# Mutating a nanobody against the HrcA C-terminal domain-containing protein

The target was the heat-inducible transcription repressor HrcA C-terminal domain-containing protein from a Candidatus Parcubacteria bacterium.

Target sequence: MLTKRQEEILKKLIEDYVKLATPISSEFFEKRHKIGISPPTIRLEFQKLTQQGFLEKPYISSGRIPTDKGYRYFVDNLLEEKIFEIEKLIEEKVEEELKFLQNLMKSLAQISKSLILSYLKKEKMVLKEGWEEILKEPEFLNKESVFKFLDFLEEFEGEIEKLKLNSGIKIYIGKENPLKAGKDFTLIVSRMKILNKEGIFALFGPTRMDYNRNIGLIKSLRRYFEKTCQRRS

Starting nanobody, numbered sequentially along the chain: QVQLVESGGGLVQPGGSLRLSCAASGFTFRYYSFNWYRQVPGQGLEWVTSISIDGSTSYADSVKGRFTVSRDNPKSTVSLQMNSLKPEDTGVYYCMAITIVQKSSAHWGQGTQVTVSS

The two are predicted to dock like this:
């Protein structure tokens, strides 16, 4: 367990890095955040968090970035998930089920800045939206990263029936991923009734992700489909 | 055989215009989103613009208002109109196609050189 001071520093560093995609120095952190802690103390806590494996230096003389362990700690202990009203994301008067789902997935991809995948089990249908959102991100500014991500999607689609998705939402951060090609990415996945059909909803992105937003979005979507399924059945 | 062929690059003075074209073959064009990337010498790729299957577009802040991407599904072409060109727009421009329907795949063109210099 981290101290309250360490948790505040880790949380704010993660929030900065998710937004900026640039390693965070202790000097930058101190100027940006007025948290009542002296600059020498901030530098010491950065060193401690690094030694404990929550932060790392990507190269010599750089600032710090979160590790997968740092992100995991954030998800498990520091999460302040956002709540969404999914009804407000829905275009009225969309009658065709697949068009409705595609439009909703576009909205979810835009909000989450992530690739969204829906799998409808009976139909054996995979729908994906959000390439435009993901390709803007720094992690995808080279061909190798794009191909690695495509390998991840292909592996996920091939293993989709084998994933252990009981209840709730599963979050796999970087090296936690059970899929070999997923070690550089985050996968948030849930079994879900989508338009009264058994399915899987998945969100893919870099580990540098706004977890408050994206976890909150998927939880809100799950509640929405569960409500509408019960009313219509 | 999948092919993406860029054309329309060249040397242009600052403030000038160029129109790049990406001709696609060997796949079902209407199922692909298209992207333009550029490579600045000594650096990695920079995303420039995207055009989705439904024609929705997005642009990097550095080119917004100066560049316009379009697609012509019957002709299987994507175009990038570049106006008010600056020296920092110099680079190799790549067309990239990616599908988001069913099985994902990505294809890259060979690139076309754009040089903005007096």

Every structure and binding outcome described here came from computational prediction, and none was measured.

## Ser104His

The binder's Ser104, in CDR3, formed a hydrogen bond with target Lys128. Histidine here made a far poorer predicted binder, with no reliable placement on the target. The ring may have been too bulky to take over the small hydroxyl's role.

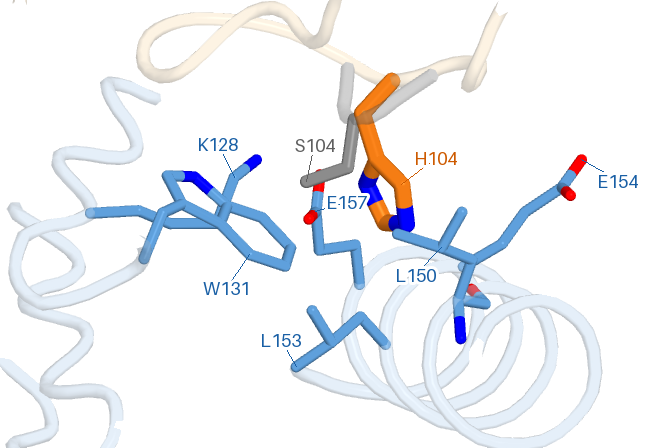
Ser104His, with the old side chain in gray, the new one in orange and target residues, including Lys128 and Leu150, in blue. Throughout, dashed lines are the polar contacts of just the one model drawn; some don't hold up in repeat predictions, and the text doesn't count them.

## Ser52Asp + Asp54Asn + Ile98Leu + Lys103Tyr

Binder Ser52 rested against target Glu132, and Ile98 against Trp131 and Leu150, while Asp54 and Lys103 formed salt bridges with target Lys106 and Glu154. The combination was computed to be strongly unfavorable, and its pose was uncertain. Removing both bridging charges and placing an acid beside Glu132 were plausible causes.

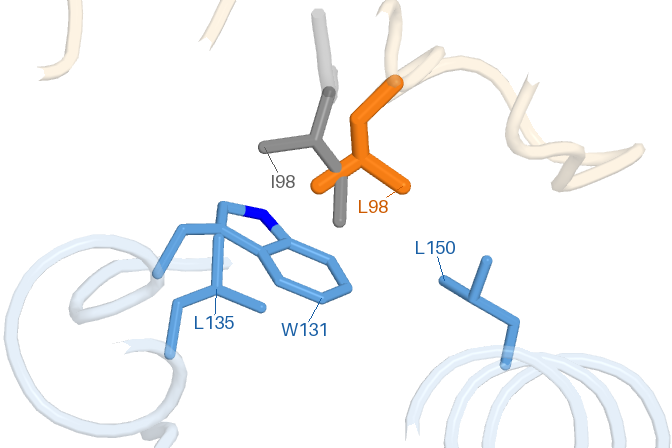
Ile98Leu among target Trp131, Leu135 and Leu150.

## Ser33Glu + Asn35Gly + Ser52Arg + Ile98Val

In CDR1, Ser33 grazed target Glu132 and Asn35 grazed Leu135. Binder Ser52 also met Glu132, and Ile98 lay against target Trp131 and Leu150. This variant was a poorer predicted binder and could not be placed confidently. Shortening positions 35 and 98 may have left hydrophobic surface uncovered.

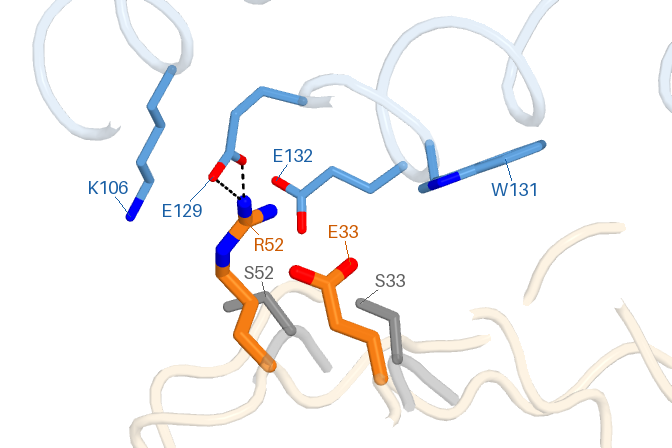
Ser52Arg and Ser33Glu near target Lys106, Trp131 and Glu132.

## Asp54Gln + Ser104Asp

Both original residues engaged target lysines: Asp54 through a salt bridge to Lys106, Ser104 through a hydrogen bond to Lys128. Replacing them gave a much poorer predicted binder. No dependable pose emerged, but glutamine lacks the charge for a salt bridge, and aspartate may have sat badly near the target's Leu150 and Glu157.

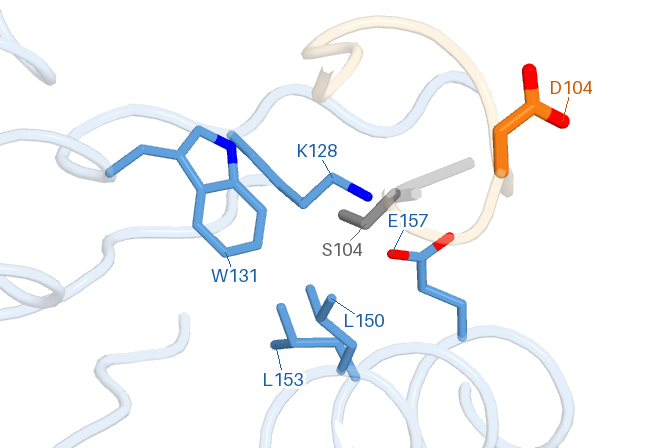
Ser104Asp with target Lys128, Leu150 and Glu157.

## Ile53Lys

Ile53, in CDR2, had no consistent contact with the target. Lysine was computed to be favorable, and this variant became the running best. The new side chain made no lasting contact either, so the contacts did not explain the gain.

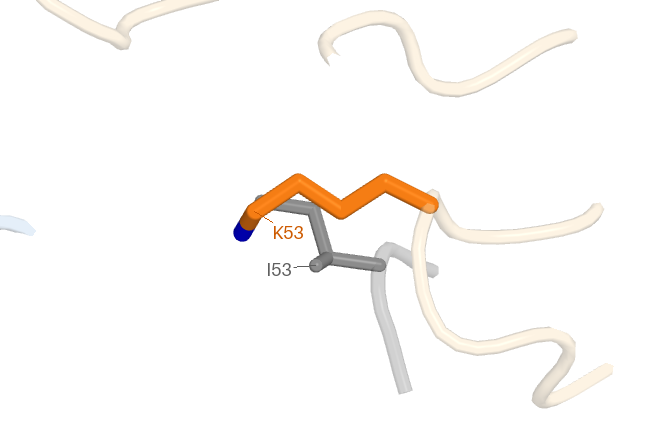
Ile53Lys, with no target residue near enough to draw.

## Ser104Pro + Ser105Val

In the running best, Ser104 only brushed target Lys128 and Leu150, and Ser105 brushed Leu150. The pair proved strongly unfavorable in the prediction. Pro104 nestled against target Leu150 and Leu153, and binder Lys103 gained packing with Glu154, while Val105 made no stable contact. These mostly closer contacts did not account for the loss.

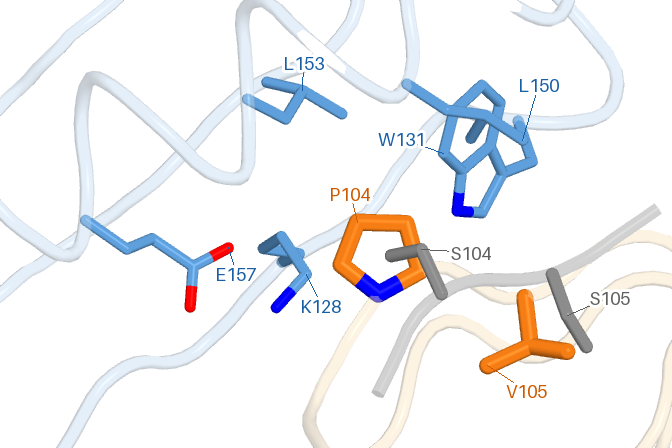
Ser104Pro and Ser105Val beside target Lys128, Leu150 and Leu153.

## Asn35Gln + Ile98Asn

Binder Asn35 lightly touched target Leu135, and Ile98 sat against Trp131 and Leu150. The result was a far poorer predicted binder with no settled pose. A likely cause was putting a polar amide into the greasy patch that isoleucine had covered, although Gln35 could have contributed.

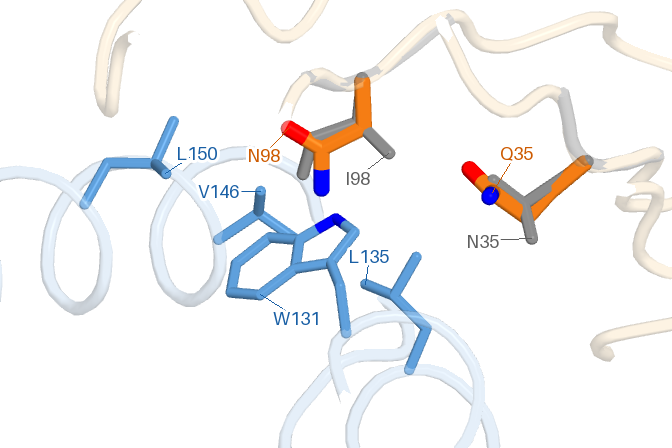
Ile98Asn and Asn35Gln, laid onto the earlier design's pose, with target Trp131, Leu135 and Leu150.

## Ser58Tyr + Ala106Tyr

Ser58 in CDR2 skimmed target Lys136, and Ala106 in CDR3 skimmed Val146, Phe147 and Leu150. The two tyrosines were computed to be highly unfavorable, leaving the binding geometry unresolved. There may have been too little room for a large ring at one or both sites.

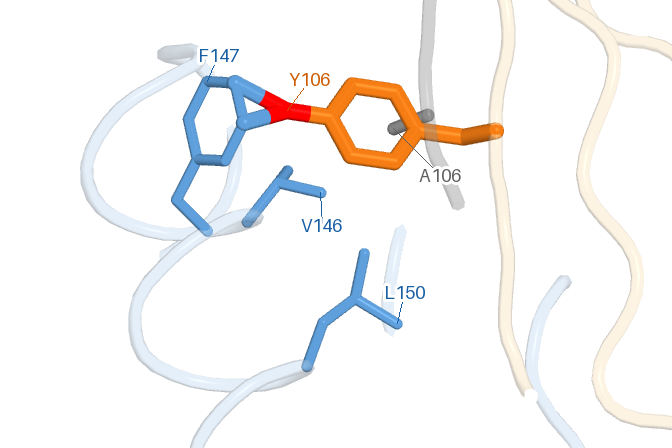
Ala106Tyr with target Val146, Phe147 and Leu150.

## Arg30Ser + Tyr32His + Ser104Gly + Ser105Arg

Arg30 and Tyr32, in CDR1, had no regular target partners. Ser104 and Ser105 lay just within reach of target Leu150, and Ser104 of Lys128 as well. This was a much poorer predicted binder, without a trustworthy pose. Glycine might have loosened CDR3, or arginine might have suited its hydrophobic surroundings poorly.

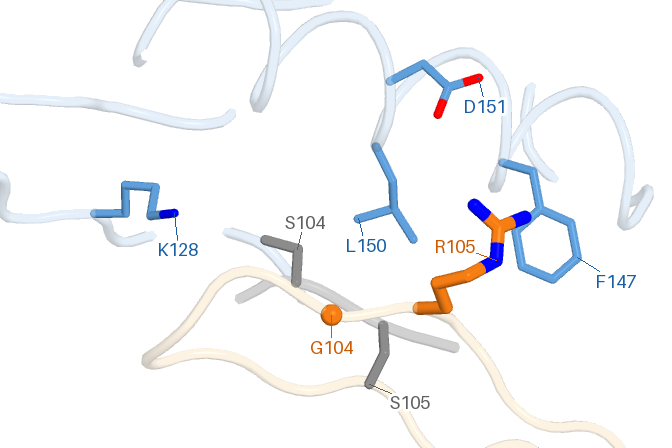
Ser104Gly and Ser105Arg, laid onto the earlier design's pose, near target Lys128, Phe147 and Leu150.

## Val101Gln + Gln102Gly + Ser104Pro + Ser105Val

Along this stretch of CDR3, Val101 had no consistent contact, Gln102 and Ser104 grazed target Lys128, and both serines grazed Leu150. Together the mutations produced a better predicted binder, and all four were carried forward.

Gly102 formed a backbone hydrogen bond to target Lys128, Pro104 leaned on Leu150 and Leu153, and Val105 just reached Leu150. Binder Ile98 and Lys103 added packing against target Leu135 and Glu154, respectively. Because Ser104Pro + Ser105Val alone had been strongly unfavorable, the difference lay with position 101, 102 or both. Perhaps glycine's flexibility let the loop accommodate the rigid proline.

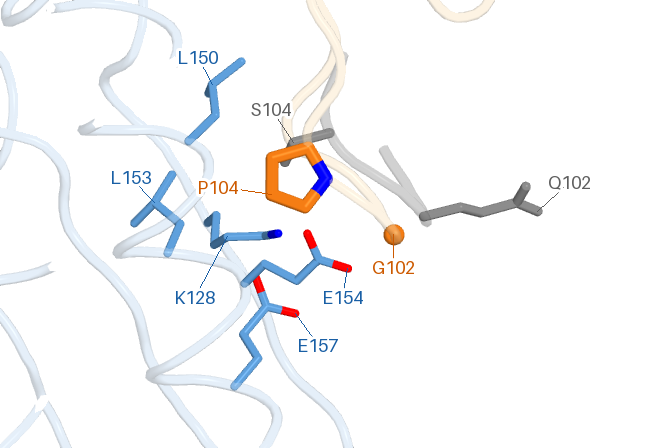
Ser104Pro and Gln102Gly with target Lys128, Leu150 and Leu153.

## Ser33Ala + Val105Ser

Binder Ser33 now lacked a stable contact, and Val105 made only a glancing one with target Leu150. Predicted binding was essentially unchanged, so the running best stayed. Ala33 met target Trp131, and Ser105 kept the light touch on Leu150. Unless the two effects cancelled, valine at 105 was probably dispensable.

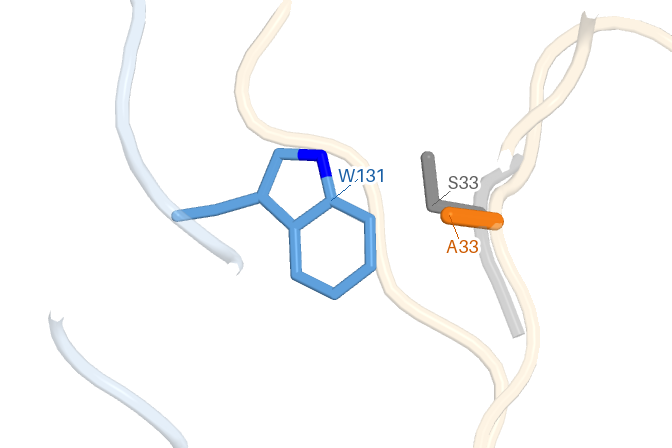
Ser33Ala beside target Trp131.

## Tyr31Asp + Asn35His

In CDR1, Tyr31 had no lasting contact and Asn35 only brushed target Leu135. This pair was computed to be favorable and joined the running best. Asp31 likewise found no partner, whereas His35 pressed against Leu135. The ring probably filled that space better, though the added negative charge at 31 might also have mattered.

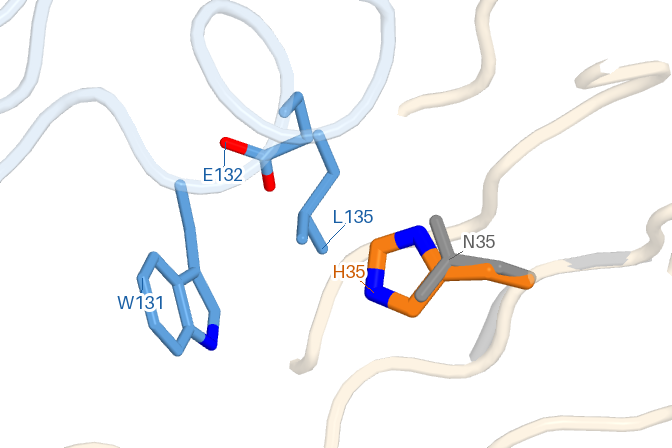
Asn35His with target Trp131, Glu132 and Leu135.

## Thr99Ile + Ile100Val

In CDR3, Thr99 made no regular contact, while Ile100 lay against target Lys128 and Trp131 and had a backbone hydrogen bond to Lys128. The variant was a better predicted binder and became the running best.

Both new residues formed backbone hydrogen bonds to target Trp131, and Val100 also rested against it. Binder His35 and Ser50 gained contact with target Glu132, and Gln101 with Leu127. The smaller valine may have let the loop settle differently around the tryptophan, but neither mutation was tested alone.

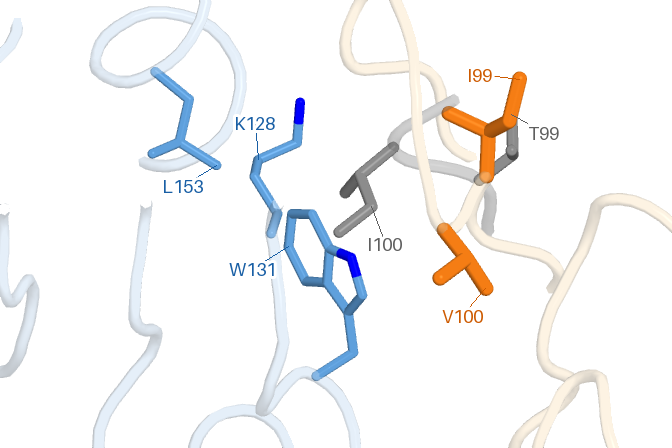
Ile100Val and Thr99Ile near target Lys128, Trp131 and Leu153.

## Ser50Tyr + Gln101Arg

Ser50, in CDR2, sat against target Glu132. Binder Gln101 contacted target Leu127 and Lys128, hydrogen bonding to the latter's backbone. Changing both was computed to be very unfavorable, and no reliable pose remained. Tyrosine may have crowded Glu132, or arginine may have lost the hydrogen bond while bringing positive charge near Lys128.

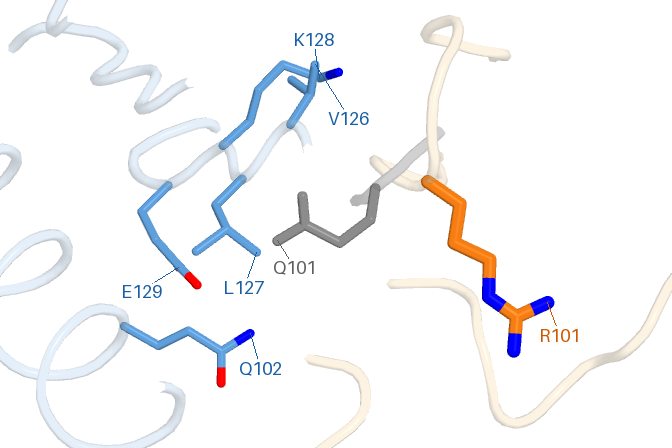
Gln101Arg with target Val126, Leu127, Lys128 and Glu129.

## His35Asn + Val100Ile

Binder His35 lay against target Glu132 and Leu135, and Val100 held Trp131 through packing and a backbone hydrogen bond. Restoring the starting residues gave a poorer predicted binder. Asn35 touched Trp131 instead, and the backbone bond from Ile100 returned to target Lys128. Binder Ile99 lost its bond to Trp131, while Ser50 and Gln101 lost their packing with target Glu132 and Leu127. This suggested that Ile99 could not maintain that arrangement without His35, Val100 or both.

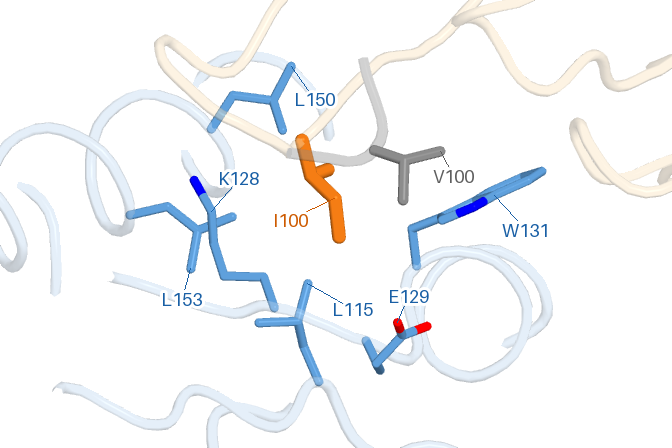
Val100Ile among target Lys128, Trp131, Leu150 and Leu153.

## The overall best design

The best design carried Tyr31Asp + Asn35His + Ile53Lys + Thr99Ile + Ile100Val + Val101Gln + Gln102Gly + Ser104Pro + Ser105Val. It was a far better predicted binder than the start, with a confidently modelled interface.

Final sequence: QVQLVESGGGLVQPGGSLRLSCAASGFTFRDYSFHWYRQVPGQGLEWVTSISKDGSTSYADSVKGRFTVSRDNPKSTVSLQMNSLKPEDTGVYYCMAIIVQGKPVAHWGQGTQVTVSS

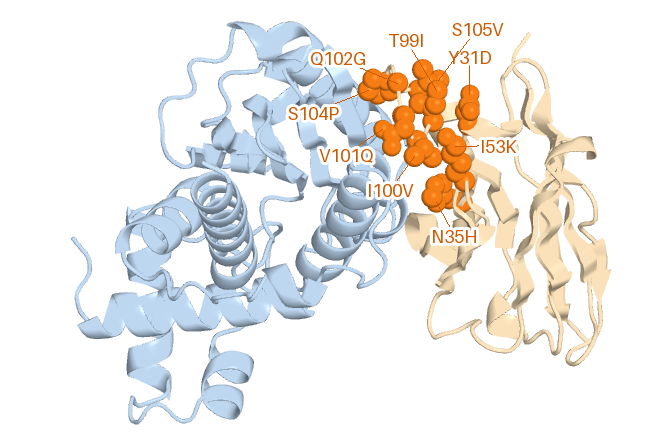
The final complex, with the target in pale blue, the binder in pale orange and side chains that differ from the start as orange spheres.

## What this target wants from a binder

The predictions favored hydrophobic cover for target Trp131, Leu135, Leu150 and Leu153, supplied by binder Met96, Ile98, Val100 and Pro104, with His35 alongside. They also favored a CDR3 whose residues 99 to 102 hydrogen bonded to target Trp131 and Lys128, mostly through the binder's backbone. Pro104 was part of a gain only when Gln101 and Gly102 came with it.

Around this core, the better designs kept binder Asp54 and Lys103 opposite target Lys106 and Glu154, and small serines at 50 and 52 beside Glu132. The framework contributed too: Tyr37, Leu45 and Trp47 met target Leu135, Lys136 and Leu141, while Trp108 covered Lys143, Val146 and Phe147.

The predictions disfavored variants that removed the salt bridges, made position 98 polar, put tyrosine at 50, 58 or 106, or placed histidine, aspartate or glycine at 104. Of these, only Ser104His was tested alone, so the other warnings rest on combinations.